# Substitutions in a nanobody designed against a polyketide cyclase

Target, a polyketide cyclase from Intrasporangiaceae: MFTLTRESALPPAELWQRLAALGDHADSVPLTTTIADPGAPAPGWRFTARTALGPLRFDDSMFVEEWEPPRRWRVRKTGFLKGWAEAVVTPTAGGSRLTWTEELWFELPGLTGVTRRVGDVLGPLIFGPVVNRLARADR

Starting nanobody (VHH), numbered sequentially along the chain: EVQLVESGGGQVETGGSLRLSCQASGSEWRGMTQAWFRQRPGKEREFVATITIWYSPQTYGSSVKGRFTISRDNAKSTVYLQMNSLKPEDTAVYYCYAITQDYESWGQGTQVTVSS

Predicted complex (target, then binder):
Amino acid sequence: MFTLTRESALPPAELWQRLAALGDHADSVPLTTTIADPGAPAPGWRFTARTALGPLRFDDSMFVEEWEPPRRWRVRKTGFLKGWAEAVVTPTAGGSRLTWTEELWFELPGLTGVTRRVGDVLGPLIFGPVVNRLARADR
Amino acid sequence: EVQLVESGGGQVETGGSLRLSCQASGSEWRGMTQAWFRQRPGKEREFVATITIWYSPQTYGSSVKGRFTISRDNAKSTVYLQMNSLKPEDTAVYYCYAITQDYESWGQGTQVTVSS
């Protein structure tokens, strides 16, 4: 697993509002849209980040495990890409702190452990820009 | 598509134990992520536990960690929830949940009642 921590000048409630908009997190990912259940996020609420190039399609399907506004959520990845992600908001003297923790793997017999280790190395590079955008106060 | 049948609910005293079972039937049992959720009286649904089929990191909600254990018997297509050290606040309807890329399924729920 990997952890990304970012300090933010945003008040904790404002950072939480950005994190709670689960459908918007893929805005910085090329060719990717979000497909979501109706209503607001809650335990069992599903969403999918769909990346498509012509007939080629990759779905990162998830459901909400835990929903603890205004400070924390946790989602479970259930498609071919397995794993989980957790976001925690902590108040600080300068605003707030975003702690993003994630673990990823593919369901490949004999190779699941290897893909998990690759996710630990590449995950920060892929999710770093997403977490940075969520934490930035200048928007 | 998968059908889920829960069993093992009932009434138990504080400090007691129960084991819930969730038997899956249908096409793609082996590729599923399975979980337990519960709904306590007057509360919204909450997460209890998750298990995955090929990599076995069990995950637990904070209120049940250390007391509940999720497990799977692939030969029987069954997921279990062992509930130990039960408290009155564990009183809820417990739902089995299964999901793949294309499908999700909920069980009908089983009542657990923990008496003082």

Every structure and binding effect here is computed, not measured.

## Trial 1: T33→V and P57→T

Binding-wise, the T33→V, P57→T variant is predicted to be severely impaired. In the starting binder, T33 (CDR1) rests against target T78, and P57 (CDR2) against target W105. Valine removes a hydroxyl and threonine frees the backbone, but without a reliable model of the complex, neither can be singled out.

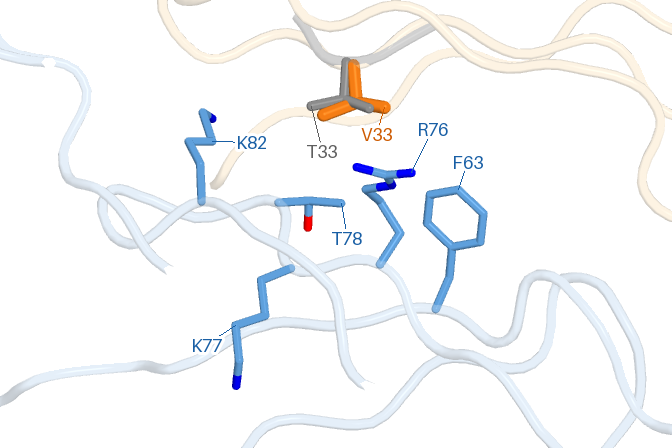
T33→V overlaid on the earlier pose near target R76 and T78, with the old side chain gray, the new one orange and target residues blue. In every panel, a dashed line is a polar contact in that particular model; the text follows the consensus of the predictions, so the two can differ.

## Trial 2: T33→N, W54→K and Q101→K

With T33→N, W54→K and Q101→K in place, the binder is predicted to fall far short of the starting design. Its W54 (CDR2) only grazes target E107, and Q101 (CDR3) the target's T78–F80 loop. No dependable pose emerges; disturbed packing at position 33 or the added positive charge could be responsible.

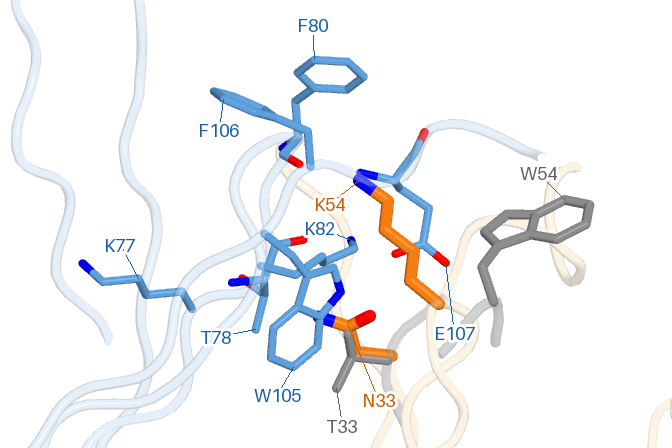
T33→N and W54→K overlaid on the earlier pose near target T78, W105 and E107.

## Trial 3: G31→W and A35→F

In the G31→W, A35→F variant, modelled binding is much weaker than at the start. The original CDR1 residues lightly touch target K82 and F63, respectively. The variant cannot be placed with confidence, perhaps because large rings do not fit these spots.

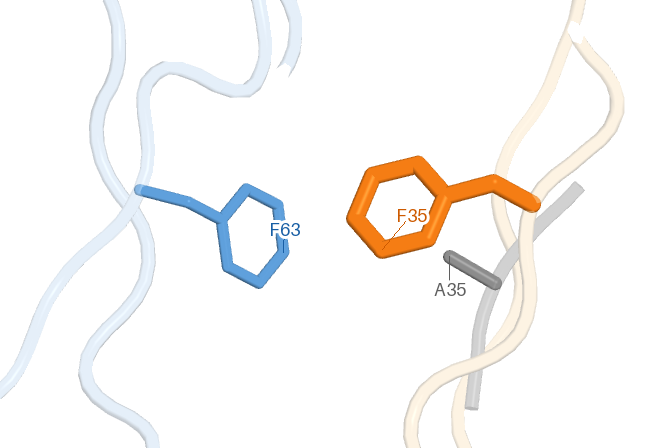
A35→F beside target F63.

## Trial 4: G31→Y and T33→S

Relative to the starting design, G31→Y with T33→S is expected to bind far worse. Serine lacks the methyl group that binder T33 may use against target T78, while tyrosine adds bulk near target K82. The pose is too uncertain to separate these explanations.

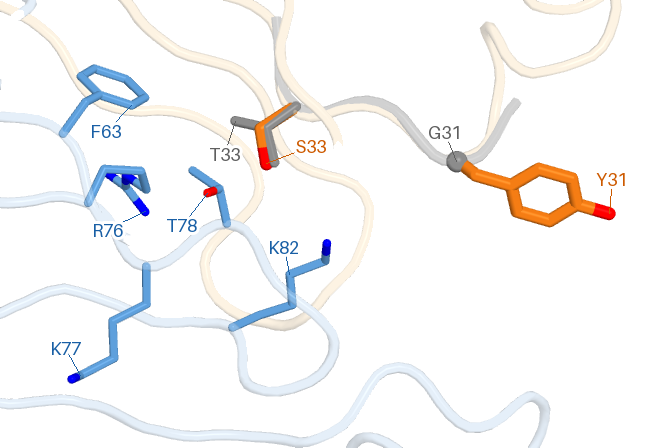
T33→S and G31→Y overlaid on the earlier pose near target T78 and K82.

## Trial 5: Y55→S and I99→D

The Y55→S, I99→D variant, modelled with the target, seems a much weaker binder than the starting design. Binder Y55 (CDR2) lies against target W105, T112 and R116, and I99 (CDR3) against target F63 and T78. Both substitutions remove nonpolar surface, which may explain why no convincing complex forms.

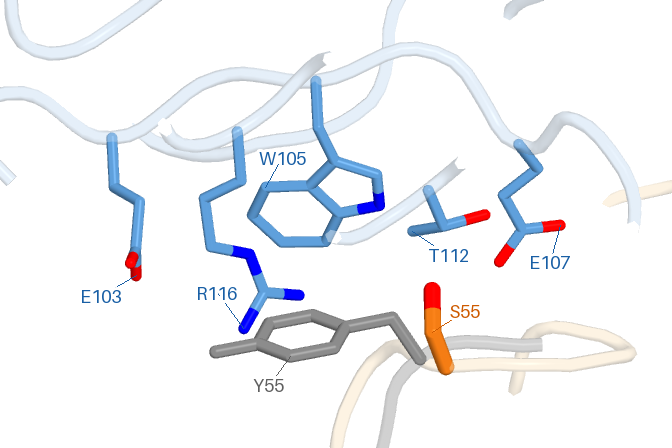
Y55→S near target W105, T112 and R116.

## Trial 6: P57→S, Q101→K and E104→Q

For P57→S, Q101→K and E104→Q together, predicted binding is badly impaired. The binder gives up its proline against target W105 and the salt bridge from E104 (CDR3) to target R46. The new lysine might also repel R46, though there is no trustworthy pose to check.

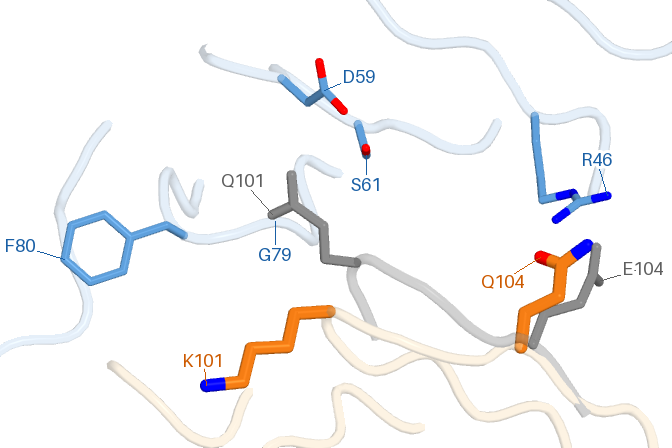
Q101→K and E104→Q overlaid on the earlier pose near target R46, G79 and F80.

## Trial 7: W54→K and T100→Q

With W54→K and T100→Q, the binder is computed to underperform the starting design by a wide margin. Its W54 and T100 (CDR3) merely brush target E107 and T78, respectively, and the variant's placement is unresolved. The contacts do not explain this loss.

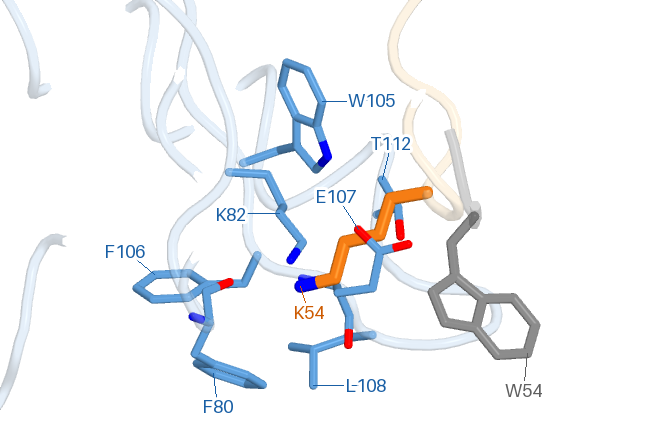
W54→K overlaid on the earlier pose near target K82, W105 and E107.

## Trial 8: I99→V and E104→Q

In the I99→V, E104→Q variant, the predicted hold on the target is stronger than at the start. The smaller valine still meets target F63 and T78. Glutamine stays against target R46, trading the salt bridge for a hydrogen bond, so a charge seems unnecessary at position 104. Binder T52 also gains a hydrogen bond to target E107. Either substitution could be responsible, and both carry forward in the best design so far.

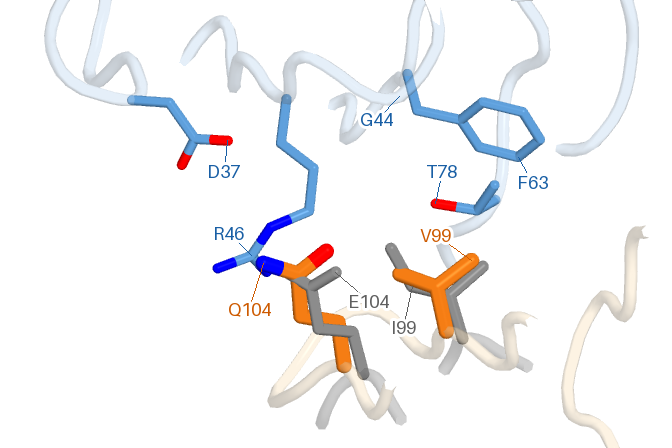
I99→V and E104→Q with target R46, F63 and T78.

## Trial 9: T52→I and P57→L

Relative to the best design so far, T52→I with P57→L is predicted to bind worse. Both new CDR2 side chains lean on target W105, and I52 also reaches target K82. However, isoleucine cannot keep threonine's hydrogen bond to target E107. Binder Y55 replaces W54 against E107, and binder Q101 loses its hydrogen bond to the target's F80 backbone. The added packing apparently fails to repay the polar losses.

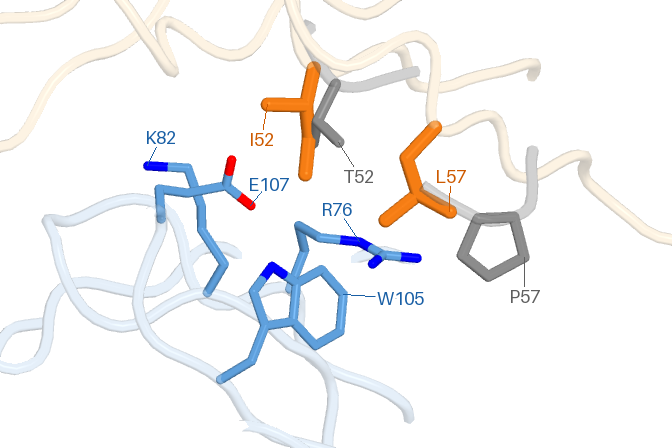
T52→I and P57→L with target K82, W105 and E107.

## Trial 10: Y55→S and Q104→E

The Y55→S, Q104→E variant, as modelled, looks much weaker than the best design so far. Serine is probably too short to reproduce binder Y55's hydrogen bond to target E103 or its contact with target W105 and R116. Position 104 reverts at the same time, and no reliable pose apportions the loss.

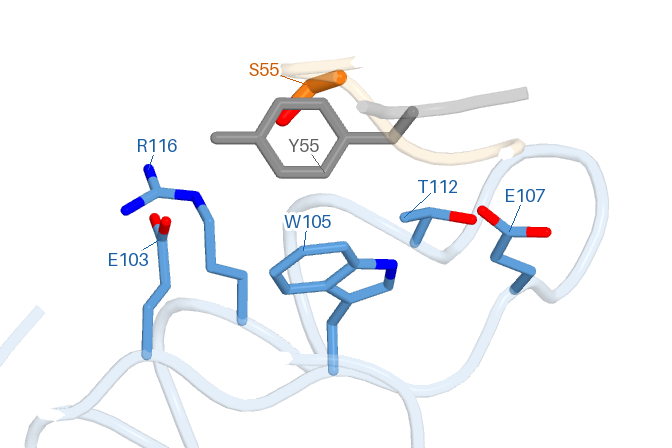
Y55→S overlaid on the earlier pose near target E103, W105 and R116.

## Trial 11: T33→V and Y55→T

Binding-wise, T33→V with Y55→T is predicted to be greatly impaired. The binder loses the hydroxyl beside target T78 and the ring against target W105 and R116, leaving its placement uncertain. T33 is again a suspect, but has not been changed alone.

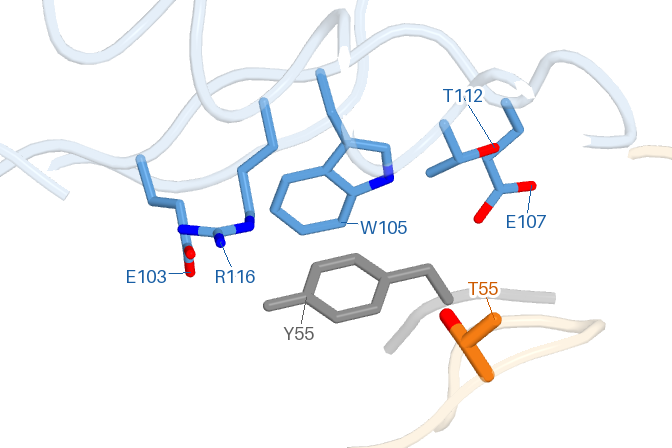
Y55→T overlaid on the earlier pose near target E103, W105 and R116.

## Trial 12: V99→D and T100→S

With V99→D and T100→S in place, the binder is predicted to outbind the best design so far. Aspartate keeps valine's contacts with target F63 and T78, adding a salt bridge to target R46 and a hydrogen bond to T78. The binder's S100 backbone also hydrogen-bonds to R46, while Q104 stops doing so.

A carboxylate plausibly suits a site flanked by arginine and threonine. That suggests trial 5's loss reflects Y55→S or the different background. Both substitutions are kept.

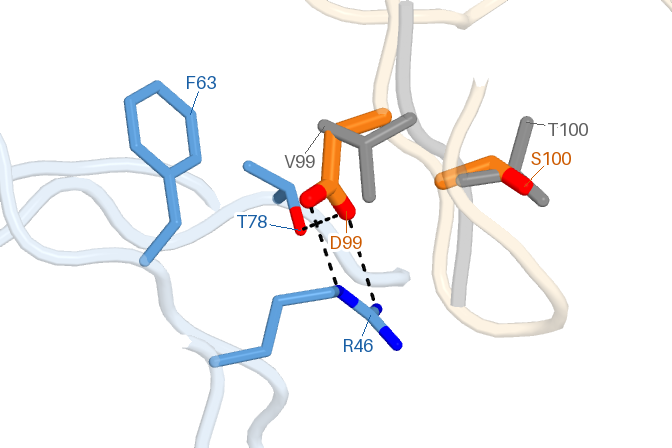
V99→D and T100→S with target R46, F63 and T78.

## Trial 13: T50→H, T52→L and Y103→P

In the T50→H, T52→L, Y103→P variant, computed binding is far weaker than in the best design so far. The CDR2 threonines T50 and T52 hydrogen-bond to target E65 and E107, respectively, while binder Y103 skims target R46. Larger side chains could disrupt those bonds, or proline could distort CDR3; no credible pose settles it.

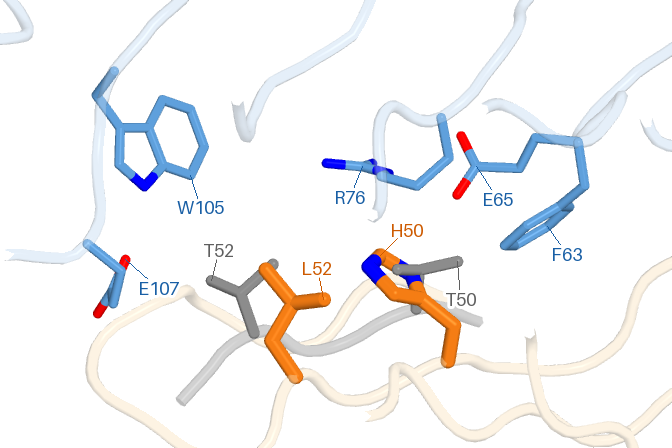
T50→H and T52→L near target E65, R76 and E107.

## Trial 14: W54→G, Y55→T and Q104→N

Relative to the best design so far, W54→G, Y55→T and Q104→N together are expected to bind better. Removing the rings leaves only light contacts at positions 54 and 55, and CDR2 loses its hydrogen bonds to target E103 and E107. In exchange, the binder's I53 backbone hydrogen-bonds to target W105, and its T33 reaches target F63. N104 remains against target R46.

A slimmer, more flexible CDR2 may settle better, though no substitution is isolated. All three carry forward, including Y55→T, which is evidently tolerable in this combination.

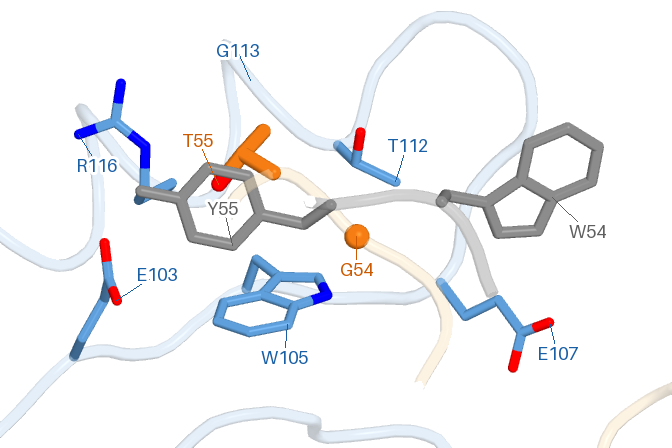
Y55→T and W54→G with target E103, W105, E107 and R116.

## Trial 15: T50→S, S56→A and D102→E

The T50→S, S56→A, D102→E variant, modelled in complex, seems about equal to the best design so far. Serine preserves the hydrogen bond to target E65 but loses contact with target R76, suggesting that the hydroxyl matters more than the methyl. Binder positions 56 and 102 are peripheral before and after. None of these substitutions is kept.

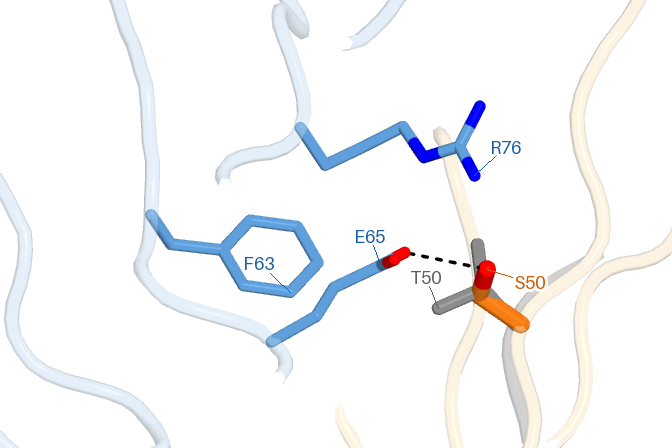
T50→S with target F63, E65 and R76.

## Trial 16: G31→K and D99→Q

For G31→K with D99→Q, predicted binding is impaired. Binder K31 finds no steady partner. Glutamine still hydrogen-bonds to target T78 but lacks the charge for a salt bridge with target R46, a likely cost. Elsewhere, binder T55 and S56 gain hydrogen bonds to target E107, while T33 and T50 lose contact with target R76, and I53 loses its bond to target W105.

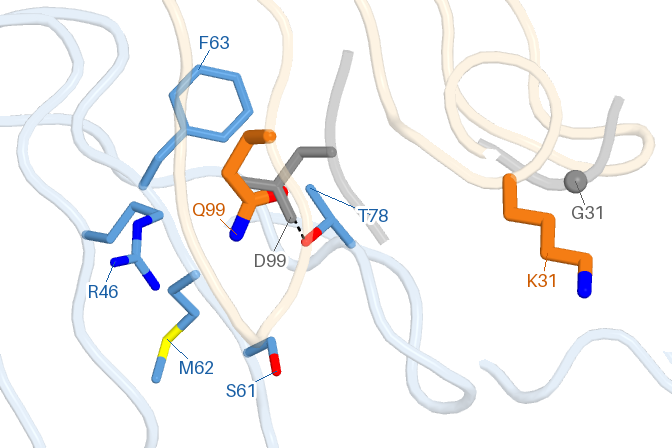
D99→Q and G31→K, shown with target R46, F63 and T78.

## What this target wants from a binder

The overall best design comes from trial 14: EVQLVESGGGQVETGGSLRLSCQASGSEWRGMTQAWFRQRPGKEREFVATITIGTSPQTYGSSVKGRFTISRDNAKSTVYLQMNSLKPEDTAVYYCYADSQDYNSWGQGTQVTVSS

It differs from the start by W54→G, Y55→T, I99→D, T100→S and E104→N, and is predicted to bind far better, with a confidently modelled interface.

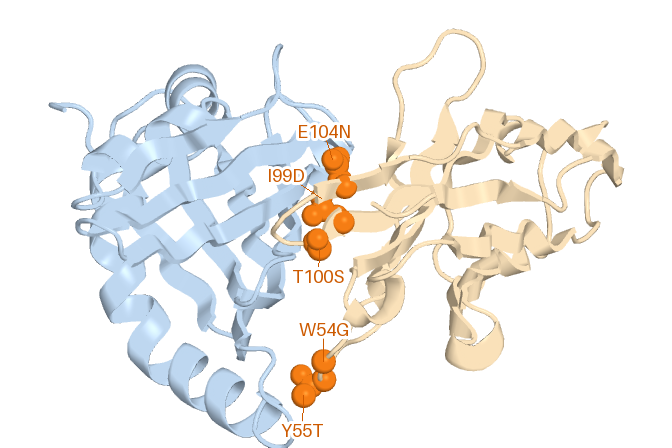
The whole final complex, with the target pale blue, the binder pale orange and side chains that differ from the start as orange spheres.

The predictions favor a polar CDR3 around target R46: an aspartate at binder position 99, backbone hydrogen bonds from S100 and Q101, and a neutral amide at 104. They also favor designs retaining the binder's aromatic contacts, with F37 and Y97 against target F63, F47 against target E65 and E66, and W106 against target G44.

In CDR2, the favored design uses small hydroxyl side chains at 50 and 59 to bond with target E65 and R76. It pairs G54 with T55 and brings its I53 backbone to target W105.

The predictions disfavor variants that replace binder T33, add bulk at 31, 35, 50 or 52, replace P57, put lysine at 54 or 101 or serine at 55, or neutralize D99. Each of these comes with other substitutions, so treat them as cautions rather than isolated effects.